# A nanobody against a bacterial ankyrin repeat protein

The target, an ankyrin repeat domain-containing protein from Enterobacteriaceae, possibly a single domain of it: MTPANDVLSKQISELAYKGQWEPLLNVLENYPSFINAASEKGYTPLHQAAWHGAKRPVIGKLLRMGADKTLATYNKLQTPLDIALEKNR

The starting nanobody: QVQLVETGGGLVQAGGSLRLSCAASGNFLSINTVGWFRQAPGKQRELVAAIINGVRLQYADSVKGRFTISRDNTKGSVYLQMNSLKPEDTAVYYCAAGERRSDGTTDFYWGRGTQVTVSS

In silico complex, binder last:
């Protein structure tokens, strides 16, 4: 990873971690190859959306932009769906 | 409860191969997610390879094309075939398994680890 890509990935991960969907989607529209940028623990924007219970328009936009719903986190090997199911228990 | 025991670690020269095995005790067929992680001294534990929900293979970029995860449901085992080994692959390798319960929670189990050392 180049240093500029590291900065952008951290920005995207932080916005997703904080649930700041409008700024996140704006950044991703400008840098669509980062749609699956993962935190150090393997959380992509879609994982964070599942954790936060983001509304359907946010989830749908992420999916249309190419969010990979099959990726697993590096801590518990959870997909975004696994996280959503765990949160709804 | 599931217990995981790794075997097959050891010392190998760069360019060599090793096959790690992970034996699971308990009901292995209820486990749909399995993986291998590694931790080098002074570094965070990282994902190496996983079979996610029985269907998705996921590999760290650094091992793609060199490592292969597989499972044998008859033997209740998970394997990691490691080819073209490099000194930077030196780490303790851990087997991991996830069981999703009917209430949506995931029980996650770790093995004790096996040392892999790759000499130049």
């Amino acid at each position: 990873m180049t240093p500029a890509n590291d900065v952008l990935s951290k920005q995207i991960s932080e916005l997703a971690y904080k649930g700041q969907w409008e700024p996140l989607l704006n950044v991703l529209e400008n840098y669509p190859s980062f749609i699956n940028a993962a935190s150090e623990k393997g959380y992509t924007p879609l994982h964070q959306a599942a954790w936060h219970g983001a509304k359907r328009p946010v989830i749908g936009k992420l999916l249309r932009m190419g969010a990979d719903k099959t990726l697993a986190t590096y801590n518990k090997l959870q997909t975004p769906l696994d996280i959503a199911l765990e949160k709804n228990r | 409860q599931v217990q995981l025991v790794e075997t097959g670690g050891g010392l190998v020269q760069a360019g060599g191969s090793l096959r790690l095995s992970c034996a699971a005790s308990g009901n292995f067929l209820s486990i749909n997610t399995v993986g291998w992680f590694r931790q080098a001294p002074g570094k965070q534990r990282e994902l190496v390879a996983a079979i996610i929900n029985g269907v998705r293979l996921q590999y760290a970029d650094s091992v793609k094309g060199r490592f292969t995860i597989s499972r044998d449901n008859t033997k209740g085992s998970v394997y990691l075939q490691m080819n073209s080994l490099k000194p930077e692959d030196t780490a303790v390798y851990y087997c991991a398994a996830g069981e999703r319960r009917s209430d949506g929670t995931t029980d996650f189990y770790w093995g004790r680890g096996t040392q892999v050392t790759v000499s130049s």

The site spans a target loop, from Asp68 to Thr79, a helical stretch bearing Asp82, Leu85 and Glu86, and Arg89 beyond it. Numbering is sequential along each chain, not by an antibody scheme. All structures and outcomes here are model predictions, not experimental results.

Initially, the target's Leu77 is surrounded by the binder's Thr33 (CDR1), Phe37 and Leu47 (framework), Ala50 and Ile52 (CDR2), and Phe108 (CDR3). Each round makes replacements in the binder and is compared with the incumbent, the best design so far.

## Target Asp82 and the neighboring loop

Round 1 changes asparagine 53 to aspartate in CDR2 and glycine 98 to lysine in CDR3. The calculation favors the pair, which becomes the incumbent. Where glycine had no steady contact, Lys98 forms a salt bridge with target Asp82 and a hydrogen bond to the backbone of target Leu77. Position 53 trades its hydrogen bond to Asp82 for a nearby like charge, and binder Arg100 leaves target Leu85. Lysine is the likelier benefit, though neither replacement is tested alone.

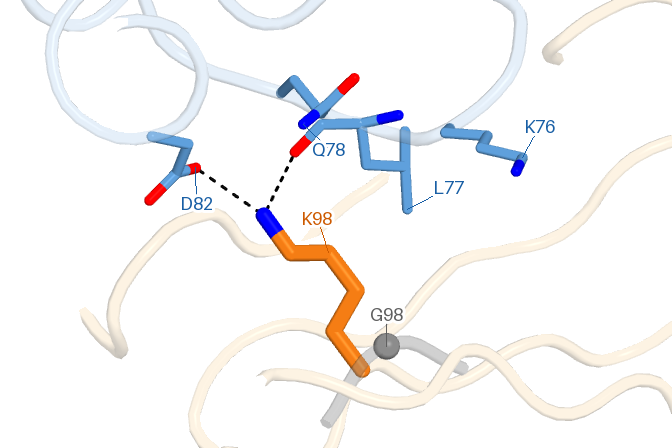
Glycine 98 to lysine near target Leu77 and Asp82, with the old side chain gray, the new one orange and target residues blue. The close-ups each come from a single predicted structure, whose polar contacts are dashed; the discussion ignores those that don't recur across predictions.

Round 2, arginine 56 to tryptophan in CDR2 with phenylalanine 108 to proline, is a predicted loss. Arg56 makes a salt bridge with target Asp68 and a hydrogen bond to target Thr70, whereas tryptophan only packs against Thr70. Proline keeps target Lys76 but loses Leu77, as do binder Leu47, Ala50 and Ile52. New polar contacts from CDR3 apparently cannot compensate.

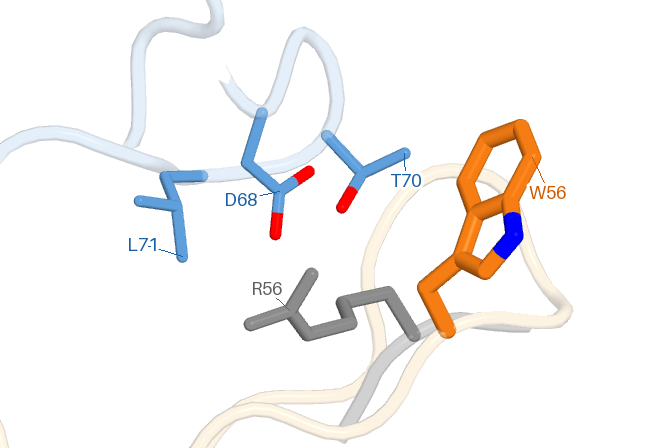
Arginine 56 to tryptophan beside target Asp68, Thr70 and Leu71.

Round 3 replaces phenylalanine 108 with glycine and scores far below the incumbent. The ring lay against target Lys76 and Leu77, and without it the model cannot place the binder reliably. Nonpolar bulk seems necessary here, although glycine's flexibility may also matter.

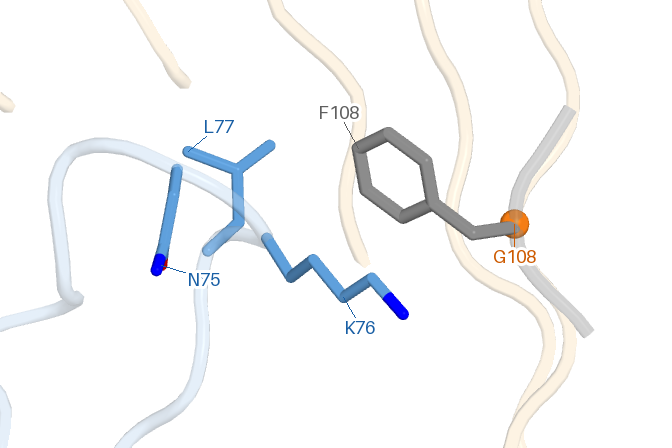
Phenylalanine 108 to glycine, overlaid on the earlier pose, near target Lys76 and Leu77.

## The target helix, Arg89 and Ala72

In round 4, arginine 100 to leucine and threonine 105 to leucine, both in CDR3, leave the prediction essentially unchanged, and the incumbent stays. Position 100 gives up a salt bridge with target Asp82 and finds no steady partner, while position 105, previously free, meets target Arg89. Either the effects cancel or both are small.

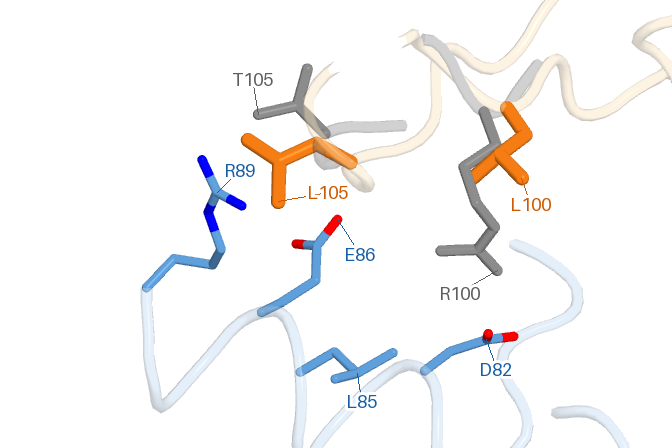
Arginine 100 and threonine 105 to leucine, with target Asp82, Leu85 and Arg89.

Round 5 changes isoleucine 52 to valine and threonine 106 to glutamine in CDR3, a predicted gain that is carried forward. The shorter valine keeps target Ala72 but no longer reaches Leu77. Binder Ala50 also loses Leu77, and Lys98 its backbone hydrogen bond. Glutamine, however, packs against target Asp82 and hydrogen-bonds to its backbone, where threonine had no lasting contact. That added reach plausibly outweighs the losses.

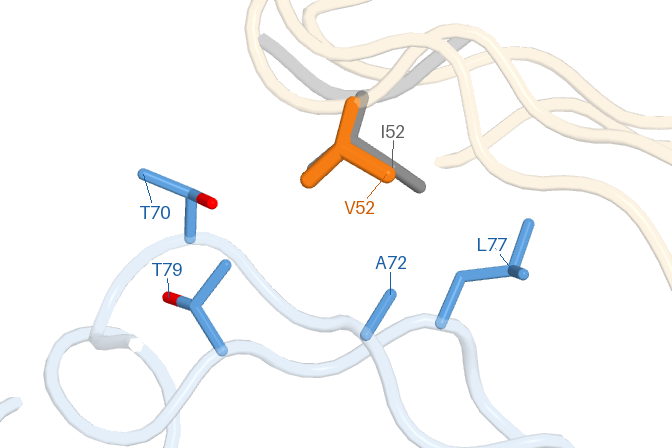
Isoleucine 52 to valine near target Ala72 and Leu77.

Round 6, threonine 105 to glycine, scores above the incumbent and takes its place. Threonine now rests against target Arg89, which glycine only grazes, and binder Arg101 comes near that same positive charge. These contacts do not explain the gain; perhaps glycine lets CDR3 turn more easily.

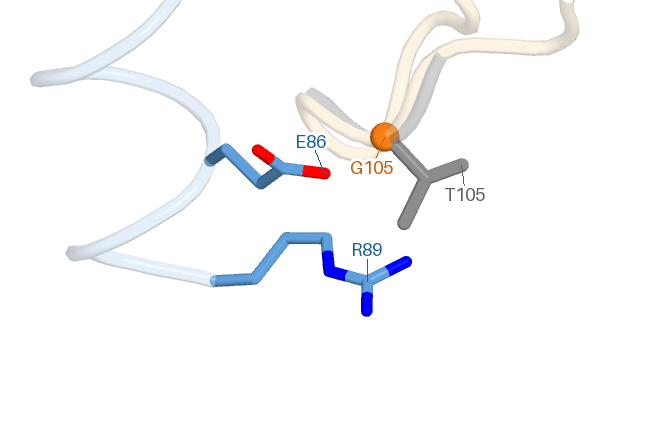
Threonine 105 to glycine near target Glu86 and Arg89.

## The loop around target Asp68

Round 7 pairs arginine 56 to glutamine with phenylalanine 108 to leucine, and the calculation disfavors it. Glutamine still touches target Thr70 but loses both the hydrogen bond to it and the salt bridge with Asp68. Leucine here contacts target Lys76 without Leu77. Either loss could be responsible.

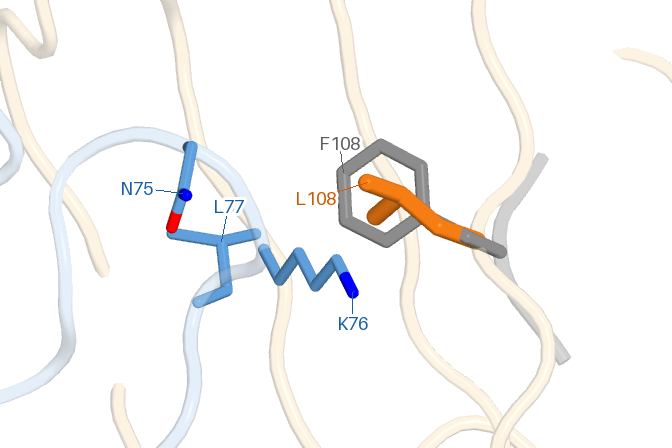
Phenylalanine 108 to leucine near target Lys76 and Leu77.

In round 8, arginine 56 to glutamate is expected to hurt greatly. Packing on target Thr70 survives, but both polar contacts vanish, and a negative side chain replaces the partner of target Asp68. This lone replacement supports a need for positive charge at 56.

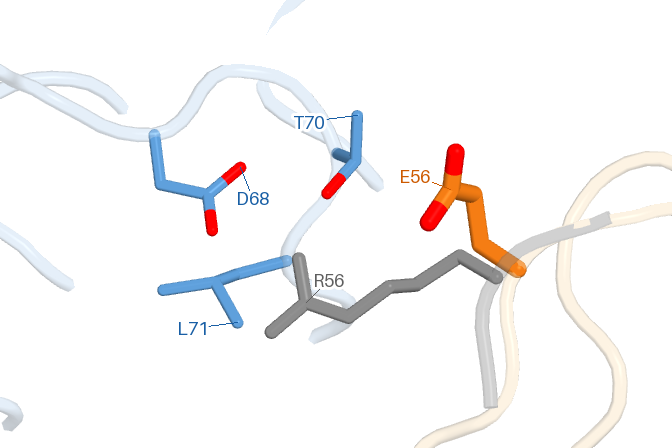
Arginine 56 to glutamate beside target Asp68 and Thr70.

Round 9 changes arginine 56 to valine and glutamine 106 back to threonine, for a large predicted loss. No dependable pose emerges. Valine cannot pair with target Asp68, and the glutamine it is tested without had been hydrogen-bonding to target Gln78 and the Asp82 backbone. Removing polar anchors in two regions at once may be too much.

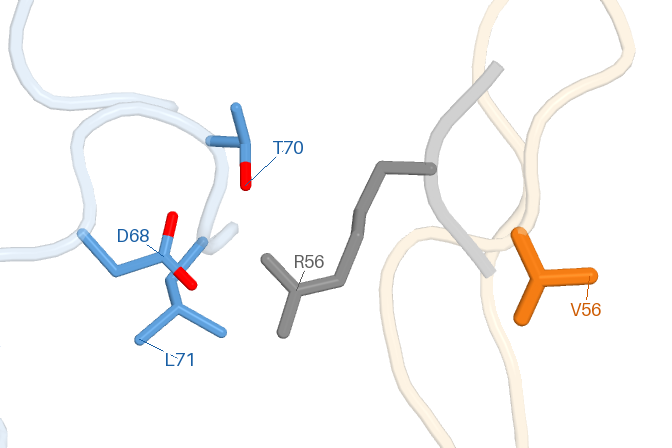
Arginine 56 to valine, overlaid on the earlier pose, near target Asp68 and Thr70.

## Packing around target Leu77 and Leu85

Round 10, valine 52 back to isoleucine with glycine 105 to leucine, scores below the incumbent. Yet isoleucine and binder Ala50 regain target Leu77, Leu105 packs on target Arg89, and new backbone hydrogen bonds appear, while binder Lys98 stops packing on Leu77. Added contacts need not mean a better design, and losing the glycine may be the real cost.

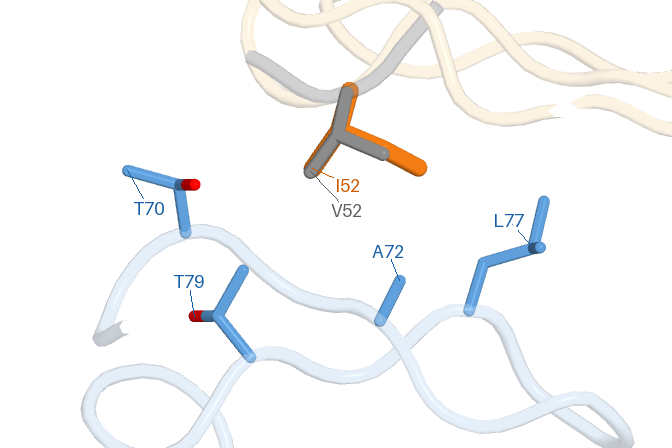
Valine 52 to isoleucine near target Ala72 and Leu77.

Round 11 tries arginine 100 to asparagine and phenylalanine 108 to isoleucine. The calculation finds little difference, so neither is kept. Asparagine only brushes target Asp82, and isoleucine holds both target Lys76 and Leu77. Apparently this salt bridge is dispensable, and position 108 need not be aromatic.

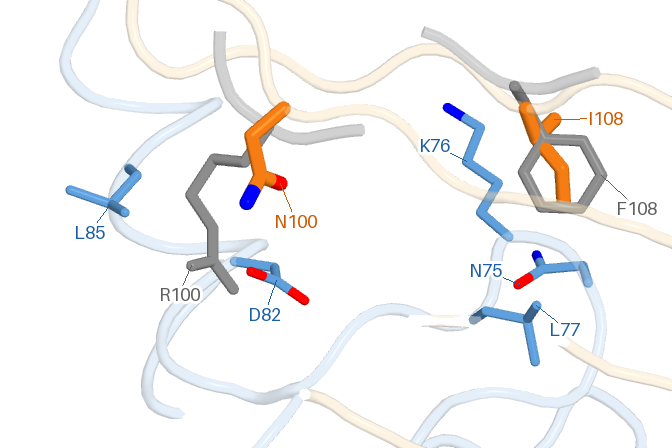
Arginine 100 to asparagine and phenylalanine 108 to isoleucine, with target Lys76, Leu77 and Asp82.

In round 12, arginine 100 to tyrosine with glycine 105 to threonine is disfavored by the calculation. Tyrosine exchanges the salt bridge for a glancing contact with target Asp82, and threonine has no steady partner. Since round 6 preferred glycine to threonine, that reversal may account for the result.

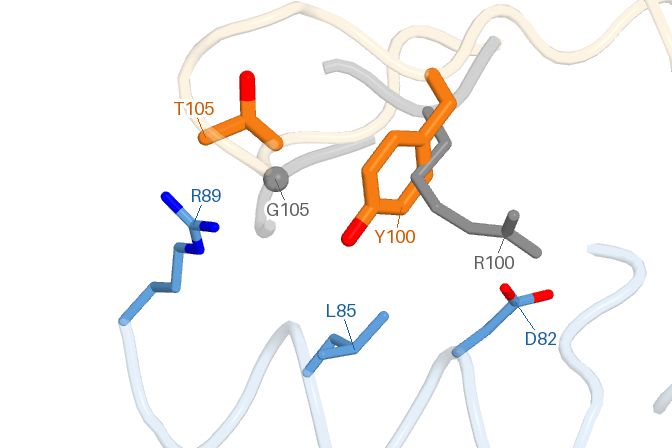
Arginine 100 to tyrosine and glycine 105 to threonine, with target Asp82, Leu85 and Arg89.

Round 13 changes arginine 100 to leucine and phenylalanine 108 to leucine. The pair is expected to help and becomes the incumbent. Leu100 gives up target Asp82 for a nonpolar partner, target Leu85. Leu108 keeps both target Lys76 and Leu77, and binder Lys98 adds packing on target Gln78. Each leucine makes a contact it lacked in round 4 or 7, so their value seems to depend on context.

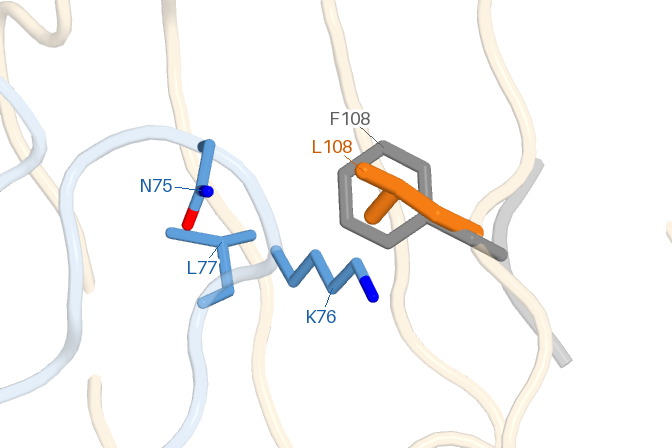
Phenylalanine 108 to leucine against target Lys76 and Leu77.

## From target Ala72 to the helix

Round 14, lysine 98 to phenylalanine, brings a large predicted loss, and the binder has no reliable placement. Lysine lay along target Leu77 and Gln78 and ended in a salt bridge with Asp82. A rigid, uncharged ring cannot make that bridge and may also crowd the site.

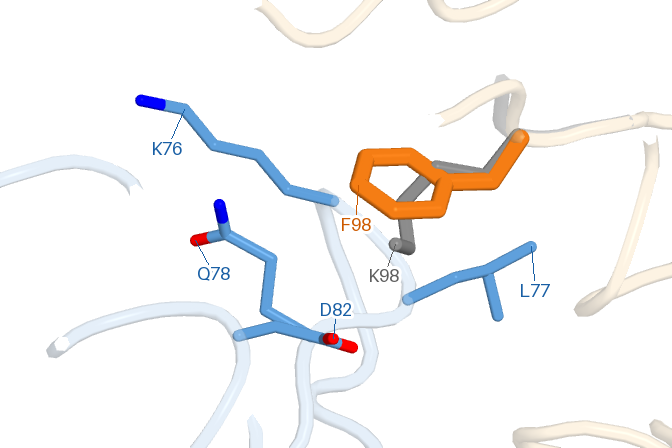
Lysine 98 to phenylalanine, overlaid on the earlier pose, near target Leu77, Gln78 and Asp82.

Round 15 replaces glycine 104 with serine and glycine 105 with leucine in CDR3, and the calculation strongly disfavors the result. The glycines skimmed the target around Leu85, Glu86 and Arg89, but neither successor makes steady contact. Binder Leu100 loses Leu85, and Lys98 loses target Gln78, suggesting that the glycines shape the loop for their neighbors.

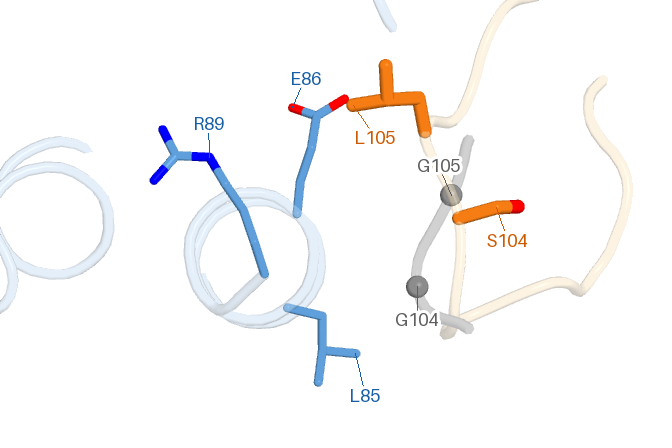
Glycine 104 to serine and glycine 105 to leucine, with target Leu85, Glu86 and Arg89.

Round 16, glutamine 58 to methionine in CDR2 with leucine 108 to valine, is expected to hurt. Methionine preserves packing on target Leu71 and Ala72 but loses the hydrogen bond to the Ala72 backbone. The shorter valine misses target Leu77, which binder Leu47 also loses. The two effects cannot be separated.

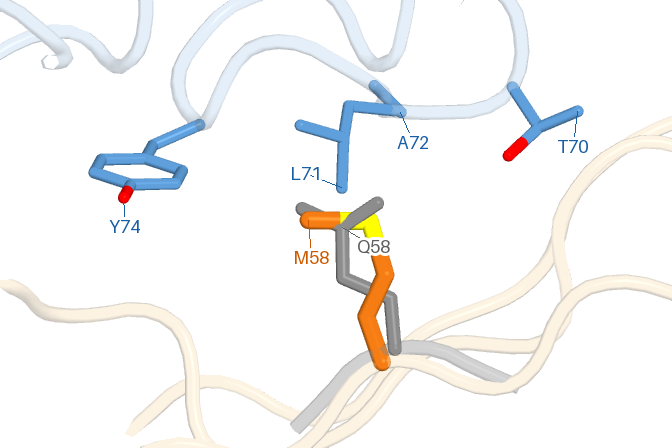
Glutamine 58 to methionine near target Leu71 and Ala72.

Round 17 changes glycine 104 to isoleucine and glutamine 106 to tyrosine, and scores far below the incumbent. Isoleucine merely grazes target Arg89. Tyrosine packs on target Glu86, abandoning the hydrogen bonds to Gln78 and Asp82, and binder Leu100 again loses target Leu85. Bulk at this turn may displace the loop.

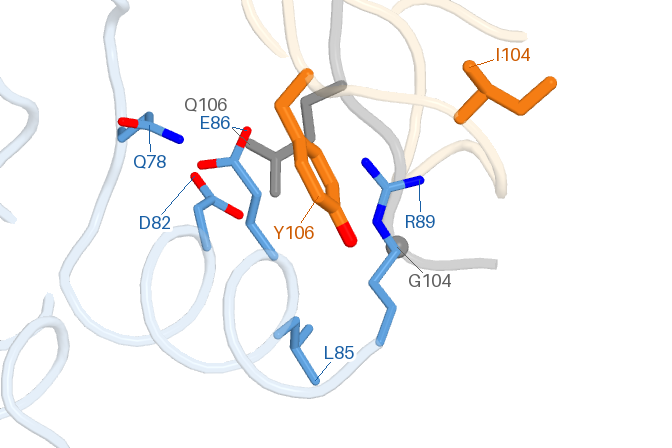
Glycine 104 to isoleucine and glutamine 106 to tyrosine, with target Gln78, Asp82, Glu86 and Arg89.

## The whole interface

The best design comes from round 13 and carries Val52, Asp53, Lys98, Leu100, Gly105, Gln106 and Leu108. It scores far above the start, with a confidently predicted interface.

Its sequence: QVQLVETGGGLVQAGGSLRLSCAASGNFLSINTVGWFRQAPGKQRELVAAIVDGVRLQYADSVKGRFTISRDNTKGSVYLQMNSLKPEDTAVYYCAAKELRSDGGQDLYWGRGTQVTVSS

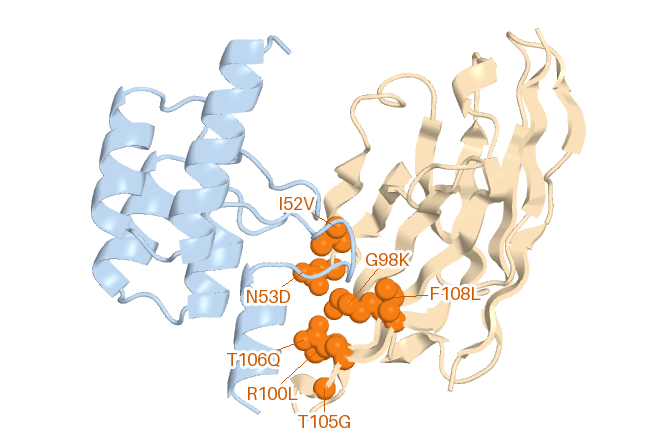
The final complex, with the target pale blue, the binder pale orange and side chains that differ from the start as orange spheres.

The predictions favor nonpolar cover for target Leu77, supplied by binder Thr33, Phe37, Leu47 and position 108. Leucine, isoleucine or phenylalanine can serve at 108, whereas designs with glycine, proline or valine fare worse. On either side, the target's aspartates call for long positive side chains: binder Arg56 for Asp68 and Lys98 for Asp82. Binder Gln58 and Gln106 add hydrogen bonds to the target backbone, and Leu100 suits target Leu85, although these are only tested in paired replacements.

The predictions also favor glycine at binder position 105 and, less directly, 104. They argue against removing the positive charge at 56 or 98, and against enlarging the CDR3 turn merely to add contacts.